# Substitutions in a minibinder for an IS110 family transposase

The target is an IS110 family transposase from Rubinisphaera sp. JC750, possibly one domain of it: MSFYFGIDVSKRTLHLANPKAFLKEFENSPSGRQKLTQHLKKLKPQLVVLEASGGYERSISEALQEAGLPVHVAQPSSVRYFARSLKVLAKTDRIDAQVIARFAAATNPAPSEKTPENVKKLRALCDRREQIVGDRVRESNRLEACSAPDIAADLRDSIARLKQVEKDLDKRIASLREADAELSQKASKLLAQIGVGEKTTNILLAHLPELGRLQRGPIAALAGLAPHPRESGNWVGKRRI

The starting design is a 78-residue minibinder: MEEEEFEDLDFEEKEELAAKLLKDAIKSFKEVEQGKEENIEEAFKTLEERLEMMKKLVGEDNVYTRVFSKLLRVNKYS

Modelled complex:
Amino acid sequence: MSFYFGIDVSKRTLHLANPKAFLKEFENSPSGRQKLTQHLKKLKPQLVVLEASGGYERSISEALQEAGLPVHVAQPSSVRYFARSLKVLAKTDRIDAQVIARFAAATNPAPSEKTPENVKKLRALCDRREQIVGDRVRESNRLEACSAPDIAADLRDSIARLKQVEKDLDKRIASLREADAELSQKASKLLAQIGVGEKTTNILLAHLPELGRLQRGPIAALAGLAPHPRESGNWVGKRRI
Amino acid sequence: MEEEEFEDLDFEEKEELAAKLLKDAIKSFKEVEQGKEENIEEAFKTLEERLEMMKKLVGEDNVYTRVFSKLLRVNKYS
């Protein structure tokens, strides 16, 4: 009996394993993530590890954390190094899930922190704003191609309404930031110390927990990186700014 | 950067390079927002090329690529 589990995450599928065997496959969809979450709750895991997978792991890791389960999101390099030590020759989603479960049992890393609720709200607002901008760009393209004056007027009205929605979303984002002390402090640091604008600040704050998992200290890492090339060996033939 | 150079990098090296590309892009977006960029069209063309490089480096679904893409769109279409 094992209390350690690994999940291999892809765009469409989730593969669950313990250190001894592949257990079950689920869809990476709202219903599949719910089924996986309920399945794991019954198993009473000591730790569930996922490998960071370009953001596809975010929804399932959050769902598991909201269910009260101990979740660690591992760096792919750590899992790859561990896999080499096991001399795993075959590479399938089921084997990868088992390797992740073995990694969990062997290293027992600390559970990852939950994403703060207001960061989740900020991300939702930023995502919605992106959708509205996309709609506005599509209407602008239609206006550019339009030769009918009455339809062009309709398109201009539509674009104006979309711009107003963008402004309303910006006000809601600002209010959310002001109401949250940690977001306010991080926003001030980005705006004042790094000197980026409001829109860039909002996007960075919305994704800061994920960026932090890939960097030493999310804001400090961005602020601490030199503005000159560090990758002279990695930028073969490119040493200019 | 040539595609062959990406084949020599391990995953950690690729992520470090992606982080640097994002940091450099943030600096460029700052300069555009502050009105310090004299050739905005060329700056965005360069940023789009850097985004394509990042996609090859760490994939379209990596957080650095997704954030870079979001920043590019918000600064281009503000």

Every structure described here is a computed model, and every gain, loss or tie is a prediction that has not been measured.

Design 1. With Val74Ala in its fourth helix, the binder is predicted to bind better than the starting design. Valine rests against the target's Lys199 and Ile203, whereas alanine only grazes them, and the binder shifts position. Less contact is not an obvious advantage, but the smaller side chain may let the helix settle more comfortably. This design becomes the reference.

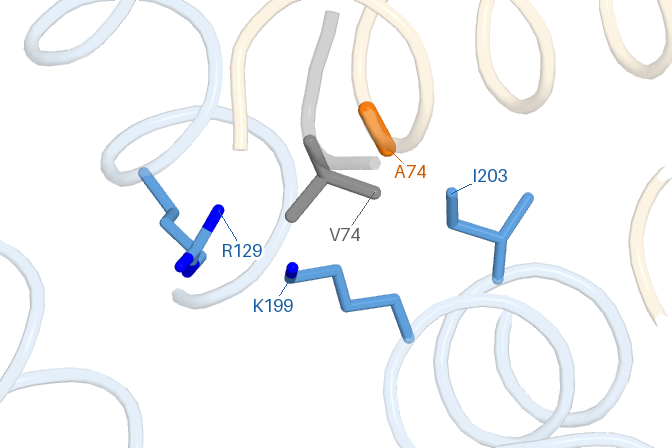
Val74Ala near the target's Lys199 and Ile203, with the old side chain gray, the new one orange and target residues blue. The close-ups each come from a single predicted structure, whose polar contacts are dashed; some don't hold up in repeat predictions, and the text doesn't count them.

Design 2. Adding Ser28Val, Asp61Asn and Val63Lys gives a design that ranks higher. On the fourth helix, Lys63 trades valine's packing against the target's Glu210 and Leu211 for a salt bridge with Glu210. Loop residue 61, which has no stable contact in the reference, now brushes the target's Gly54 to Tyr56, while residue 28 makes no lasting contact in either form. The binder moves, and its Glu12 and Glu33 gain hydrogen bonds to the target's Ser77 and Thr200 backbone, respectively. The new charge pair is a plausible contributor, though its effect is not isolated. All three substitutions join Ala74 in the new reference.

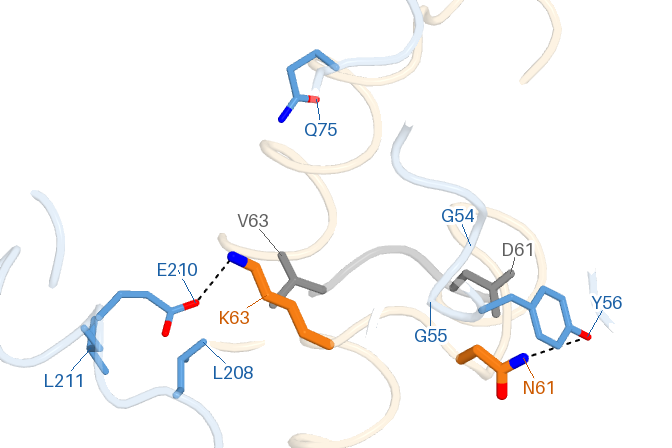
Val63Lys and Asp61Asn, with the target's Glu210, Leu211 and Gly54 to Tyr56.

Design 3. Asp10Asn, Lys27Glu and Glu33Lys leave predicted affinity about the same. Glu33, on the second helix, hydrogen-bonds to the backbone of the target's Gly197 and Thr200 and to the Thr200 side chain, while lysine only leans on Gly197. Asn10 and Glu27 make faint new contacts with the target's Arg80 and Leu225. Either the glutamate's bonds are dispensable or the shifted pose makes up for them. The reference stays.

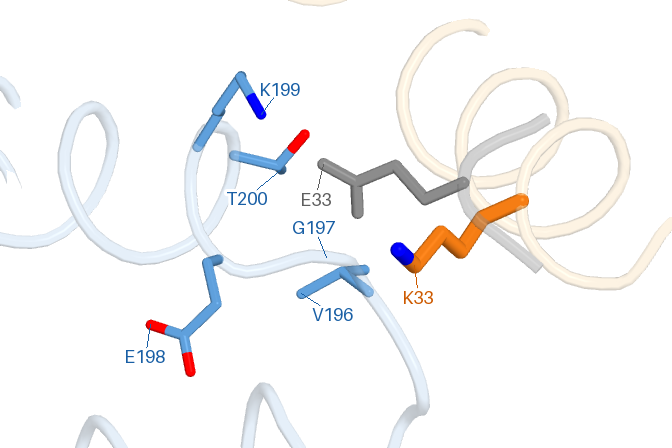
Glu33Lys beside the target's Val196 to Thr200.

Design 4. The combination of Asp8Tyr, Glu33Gln and Leu71Tyr scores far below the reference, and no reliable binding arrangement emerges. In the reference, Asp8 has no regular contact, and Leu71 lies against the target's Thr200 and Ile203. Since design 3 tolerates a more drastic change at position 33, suspicion falls on Tyr71, whose large polar ring may not fit there. That remains an inference.

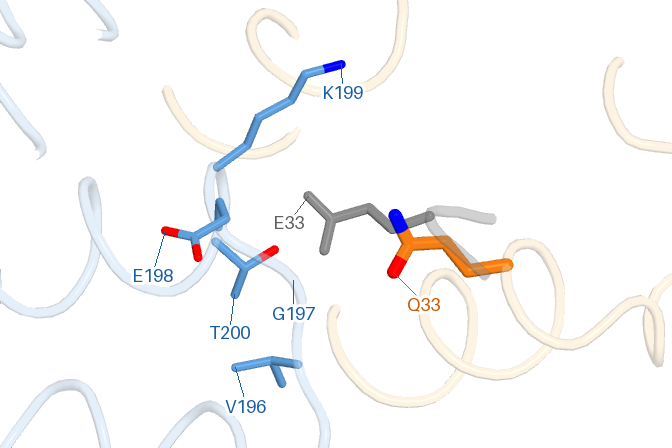
Glu33Gln laid onto the reference pose, beside the target's Val196 to Thr200.

Design 5. Lys30Ser, Leu71Phe and Tyr77Leu have a strongly negative predicted effect. On the second helix, Ser30 gives up lysine's hydrogen bond to the backbone of the target's Ile194 and bonds to Thr200 instead. Leu77 loses tyrosine's packing on the target's Val137 and the backbone hydrogen bond with Arg136. Phe71 keeps leucine's contacts and also reaches the target's Leu204, but the binder is displaced. An aromatic ring at 71 again accompanies a large drop, although the other losses could account for it.

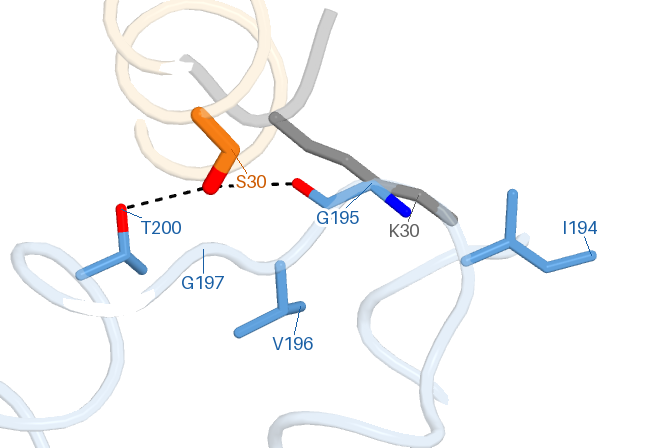
Lys30Ser with the target's Ile194 to Gly197 and Thr200.

Design 6. Lys70Glu on its own is predicted to bind worse. From the fourth helix, Lys70 forms salt bridges with the target's Asp127 and Glu130 and lies along Ile203 and His207. Glutamate still touches Ile203 and hydrogen-bonds to His207, but it brings a negative charge up to the acidic pair. Replacing attraction with repulsion is the likely cost.

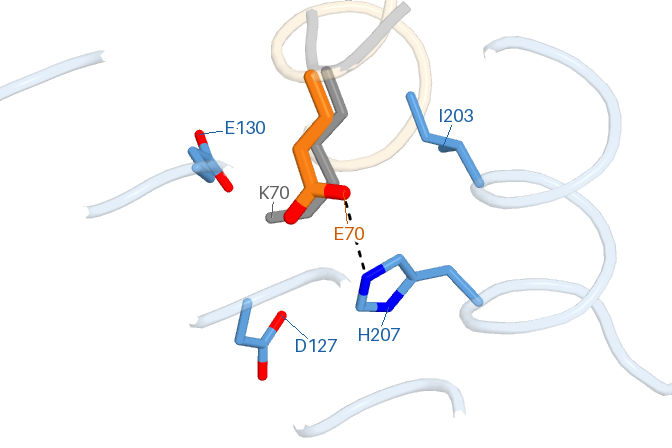
Lys70Glu among the target's Asp127, Glu130, Ile203 and His207.

Design 7. With Asn61Ala, Asn62Leu and Lys70Met, the design ranks far lower, and its placement on the target is uncertain. Both loop asparagines make only glancing contact near the target's Gly54 in the reference. Methionine is long like lysine but cannot form salt bridges with Asp127 and Glu130. Because even charge reversal at 70 costs less than this, the loop substitutions may share the responsibility.

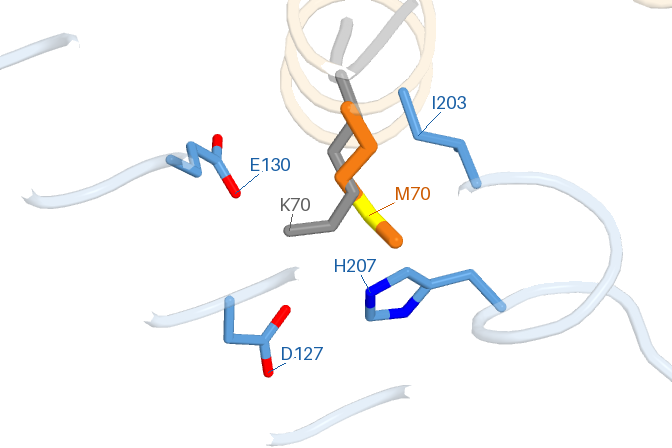
Lys70Met laid onto the reference pose, with the target's Asp127, Glu130, Ile203 and His207.

Design 8. After the single substitution Val67Gln, predicted affinity is much lower, and the modelled complex is unreliable. Val67 sits on the fourth helix against the target's His207, with Ile203, Leu204 and Leu208 nearby. These largely nonpolar surroundings probably suit a compact hydrophobic residue, and they offer a longer, polar amide little to bond with.

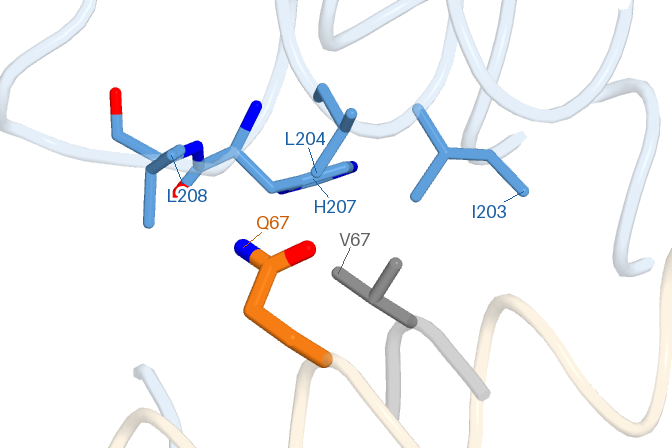
Val67Gln near the target's Ile203, Leu204, His207 and Leu208.

Design 9. Together, Glu33Val, Asn61His and Lys70Phe score far below the reference. Phe70 packs against the target's Glu130, Ile203 and His207, but the salt bridges are gone. Val33 touches the target's Gly195 and makes none of glutamate's hydrogen bonds, while His61 settles on Tyr56. As the binder shifts, its Lys30 and Gln34 also lose their bonds to the target backbone. The added packing does not appear to repay these polar losses.

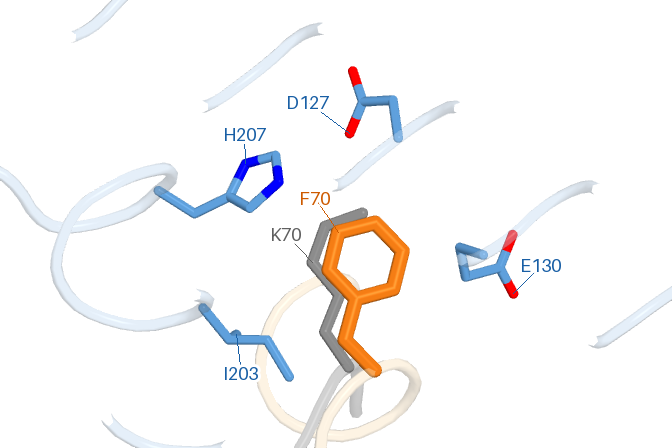
Lys70Phe with the target's Asp127, Glu130, Ile203 and His207.

Design 10. Lys30Arg ranks level with the reference. Like lysine, arginine hydrogen-bonds to the backbone of the target's Ile194 and lies across Gly195 and Val196. The pose moves and the binder's Glu33 loses its bond to the Thr200 backbone, at no evident cost. Either long, basic side chain seems to serve, and the reference keeps lysine.

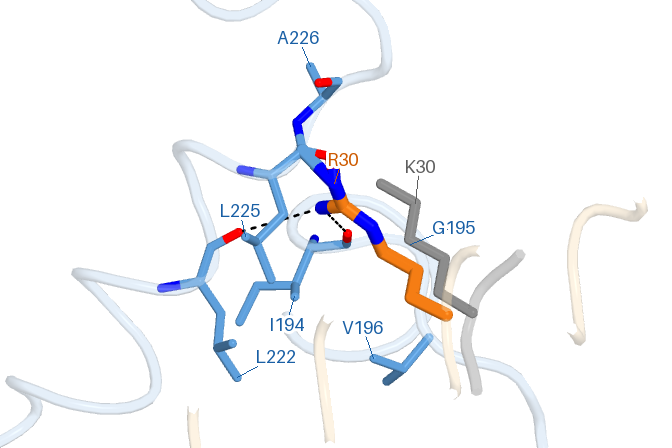
Lys30Arg beside the target's Ile194, Gly195 and Val196.

Design 11. The predicted effect of Leu9Trp, Lys63Leu and Ser78Gln is negative. Leu63 exchanges the salt bridge with the target's Glu210 for packing on Leu208. At the binder's end, Gln78 hydrogen-bonds to the target's Lys199, which serine only skims, and residue 9 has no persistent contact before or after. In the shifted pose, the binder's Glu12 also lets go of Ser77. Together with design 2, this suggests that a positive charge helps at 63, though neither design tests it alone.

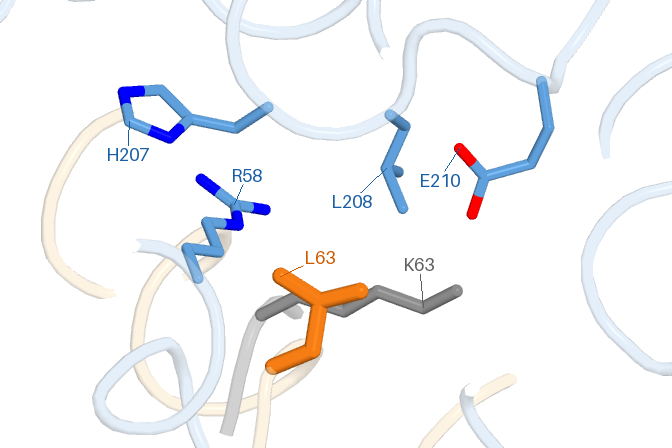
Lys63Leu with the target's Arg58, His207, Leu208 and Glu210.

Design 12. Asp10Glu, Lys23Phe and Asn62Asp make little difference to predicted affinity. On the second helix, Lys23 lies against the target's Ala223 and Gly224, whereas phenylalanine finds the nonpolar Leu211, Pro218 and Ala221. Glu10 gains contact with the target's Tyr81, and residue 62 moves from brushing Gly54 to brushing Gln75. The binder's repositioning costs it the contacts of Phe11 with Pro76 and Glu12 with Ser77, so gains and losses may cancel. The reference is unchanged.

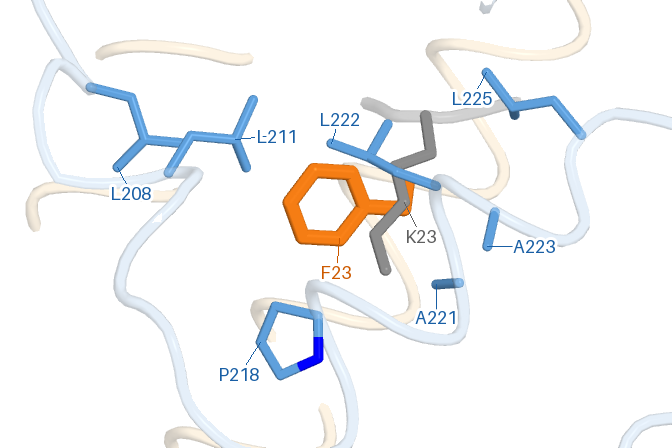
Lys23Phe near the target's Leu211, Pro218, Ala221 and Ala223.

Design 13. Carrying Lys30Phe, Gln34Tyr and Asn62Trp, the binder is predicted to bind much worse. Phe30 rests on the target's Ile194 and Gly195 but cannot supply lysine's hydrogen bond. Tyr34 loses glutamine's bond to the Gly195 backbone without finding another partner, and Trp62 only skims the target's Gln75 and Ser77. The binder shifts, and its Glu33 releases the Gly197 backbone. This stretch of target backbone seems better served by flexible polar side chains than by rings.

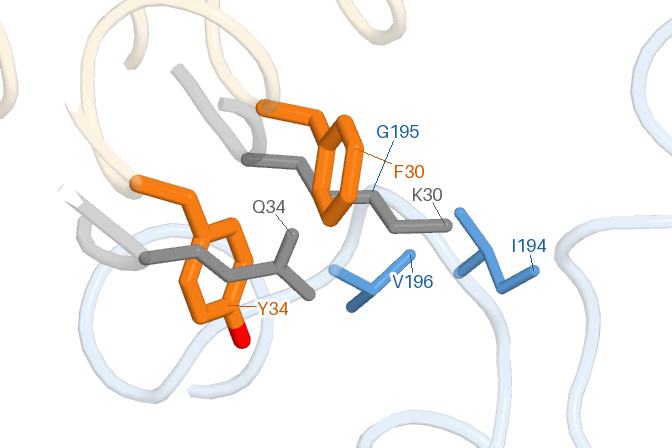
Lys30Phe and Gln34Tyr along the target's Ile194 to Val196.

Design 14. Asp8Ile, Val67Asp and Tyr77Glu rank far lower, with no dependable pose to inspect. Aspartate would put a charge in the largely nonpolar site by the target's His207, where glutamine alone is already very costly. Glutamate at 77 would remove the ring that covers the target's Val137, while Asp8 has no stable contact to lose. Position 67 could explain the result, but the contributions cannot be separated.

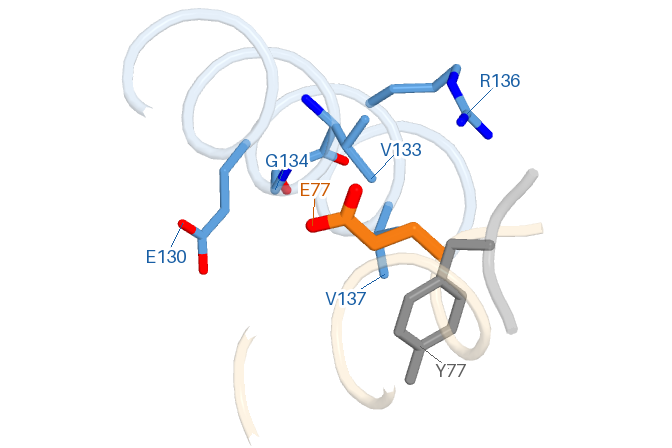
Tyr77Glu laid onto the reference pose, near the target's Val133, Arg136 and Val137.

Design 15. With Thr46Pro, the design scores about even with the reference. Position 46 is in the third helix, away from the target, and the only contact gained is between the binder's Lys23 and the target's Leu222. Proline usually disrupts helices, so this tie should not be taken as evidence that the fold is unharmed. The substitution is not kept.

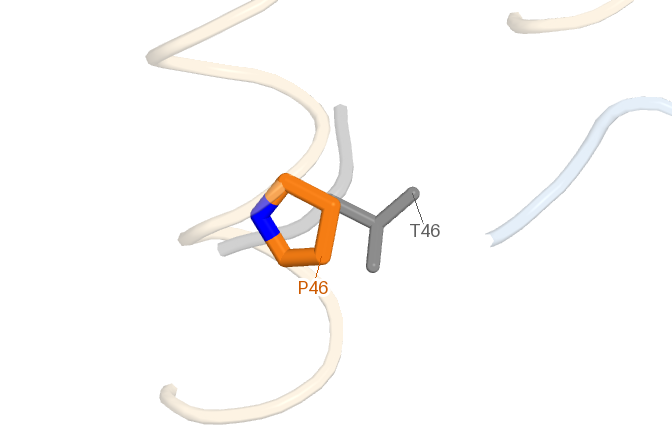
Thr46Pro, with no target residue close enough to be drawn.

The best overall is design 2, which carries Ser28Val, Asp61Asn, Val63Lys and Val74Ala. It ranks far above the starting design, and its interface is modelled with confidence.

Its sequence is: MEEEEFEDLDFEEKEELAAKLLKDAIKVFKEVEQGKEENIEEAFKTLEERLEMMKKLVGENNKYTRVFSKLLRANKYS

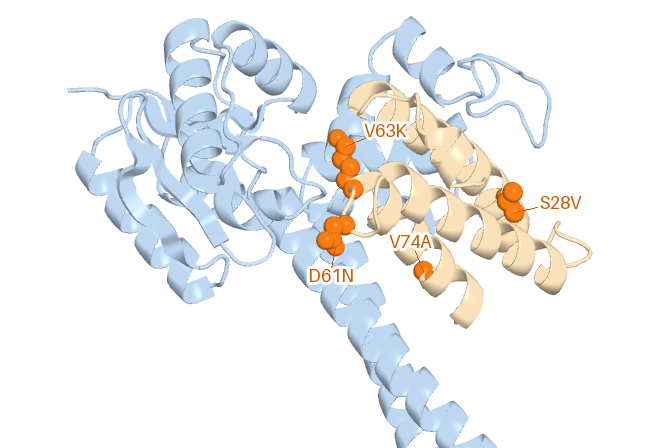
The final complex, with the target pale blue, the binder pale orange and the side chains that differ from the start as orange spheres.

For this target, the predictions favor a fourth helix that combines positive charges with compact nonpolar residues. Single substitutions give the firmest support: valine over glutamine at 67, lysine over glutamate at 70, and alanine over valine at 74. Lys70 and Arg73 meet the target's acidic patch at Asp127 and Glu130, and Lys63 pairs with Glu210. Leu71 against the target's Thr200 and Ile203, and Tyr77 against Val137, also look worth keeping, though they change only alongside other substitutions.

On the second helix, the models favor long polar residues that reach the target backbone around Ile194 and Gly195: lysine or arginine at 30, and probably glutamine at 34. Positions 10, 23 and 33 appear to allow some variety. The predictions argue against polar or charged residues at 67 and against giving up the positive charge at 70. More tentatively, they discourage aromatic rings at 30, 34 and 71, and trading the charge at 63 for extra packing.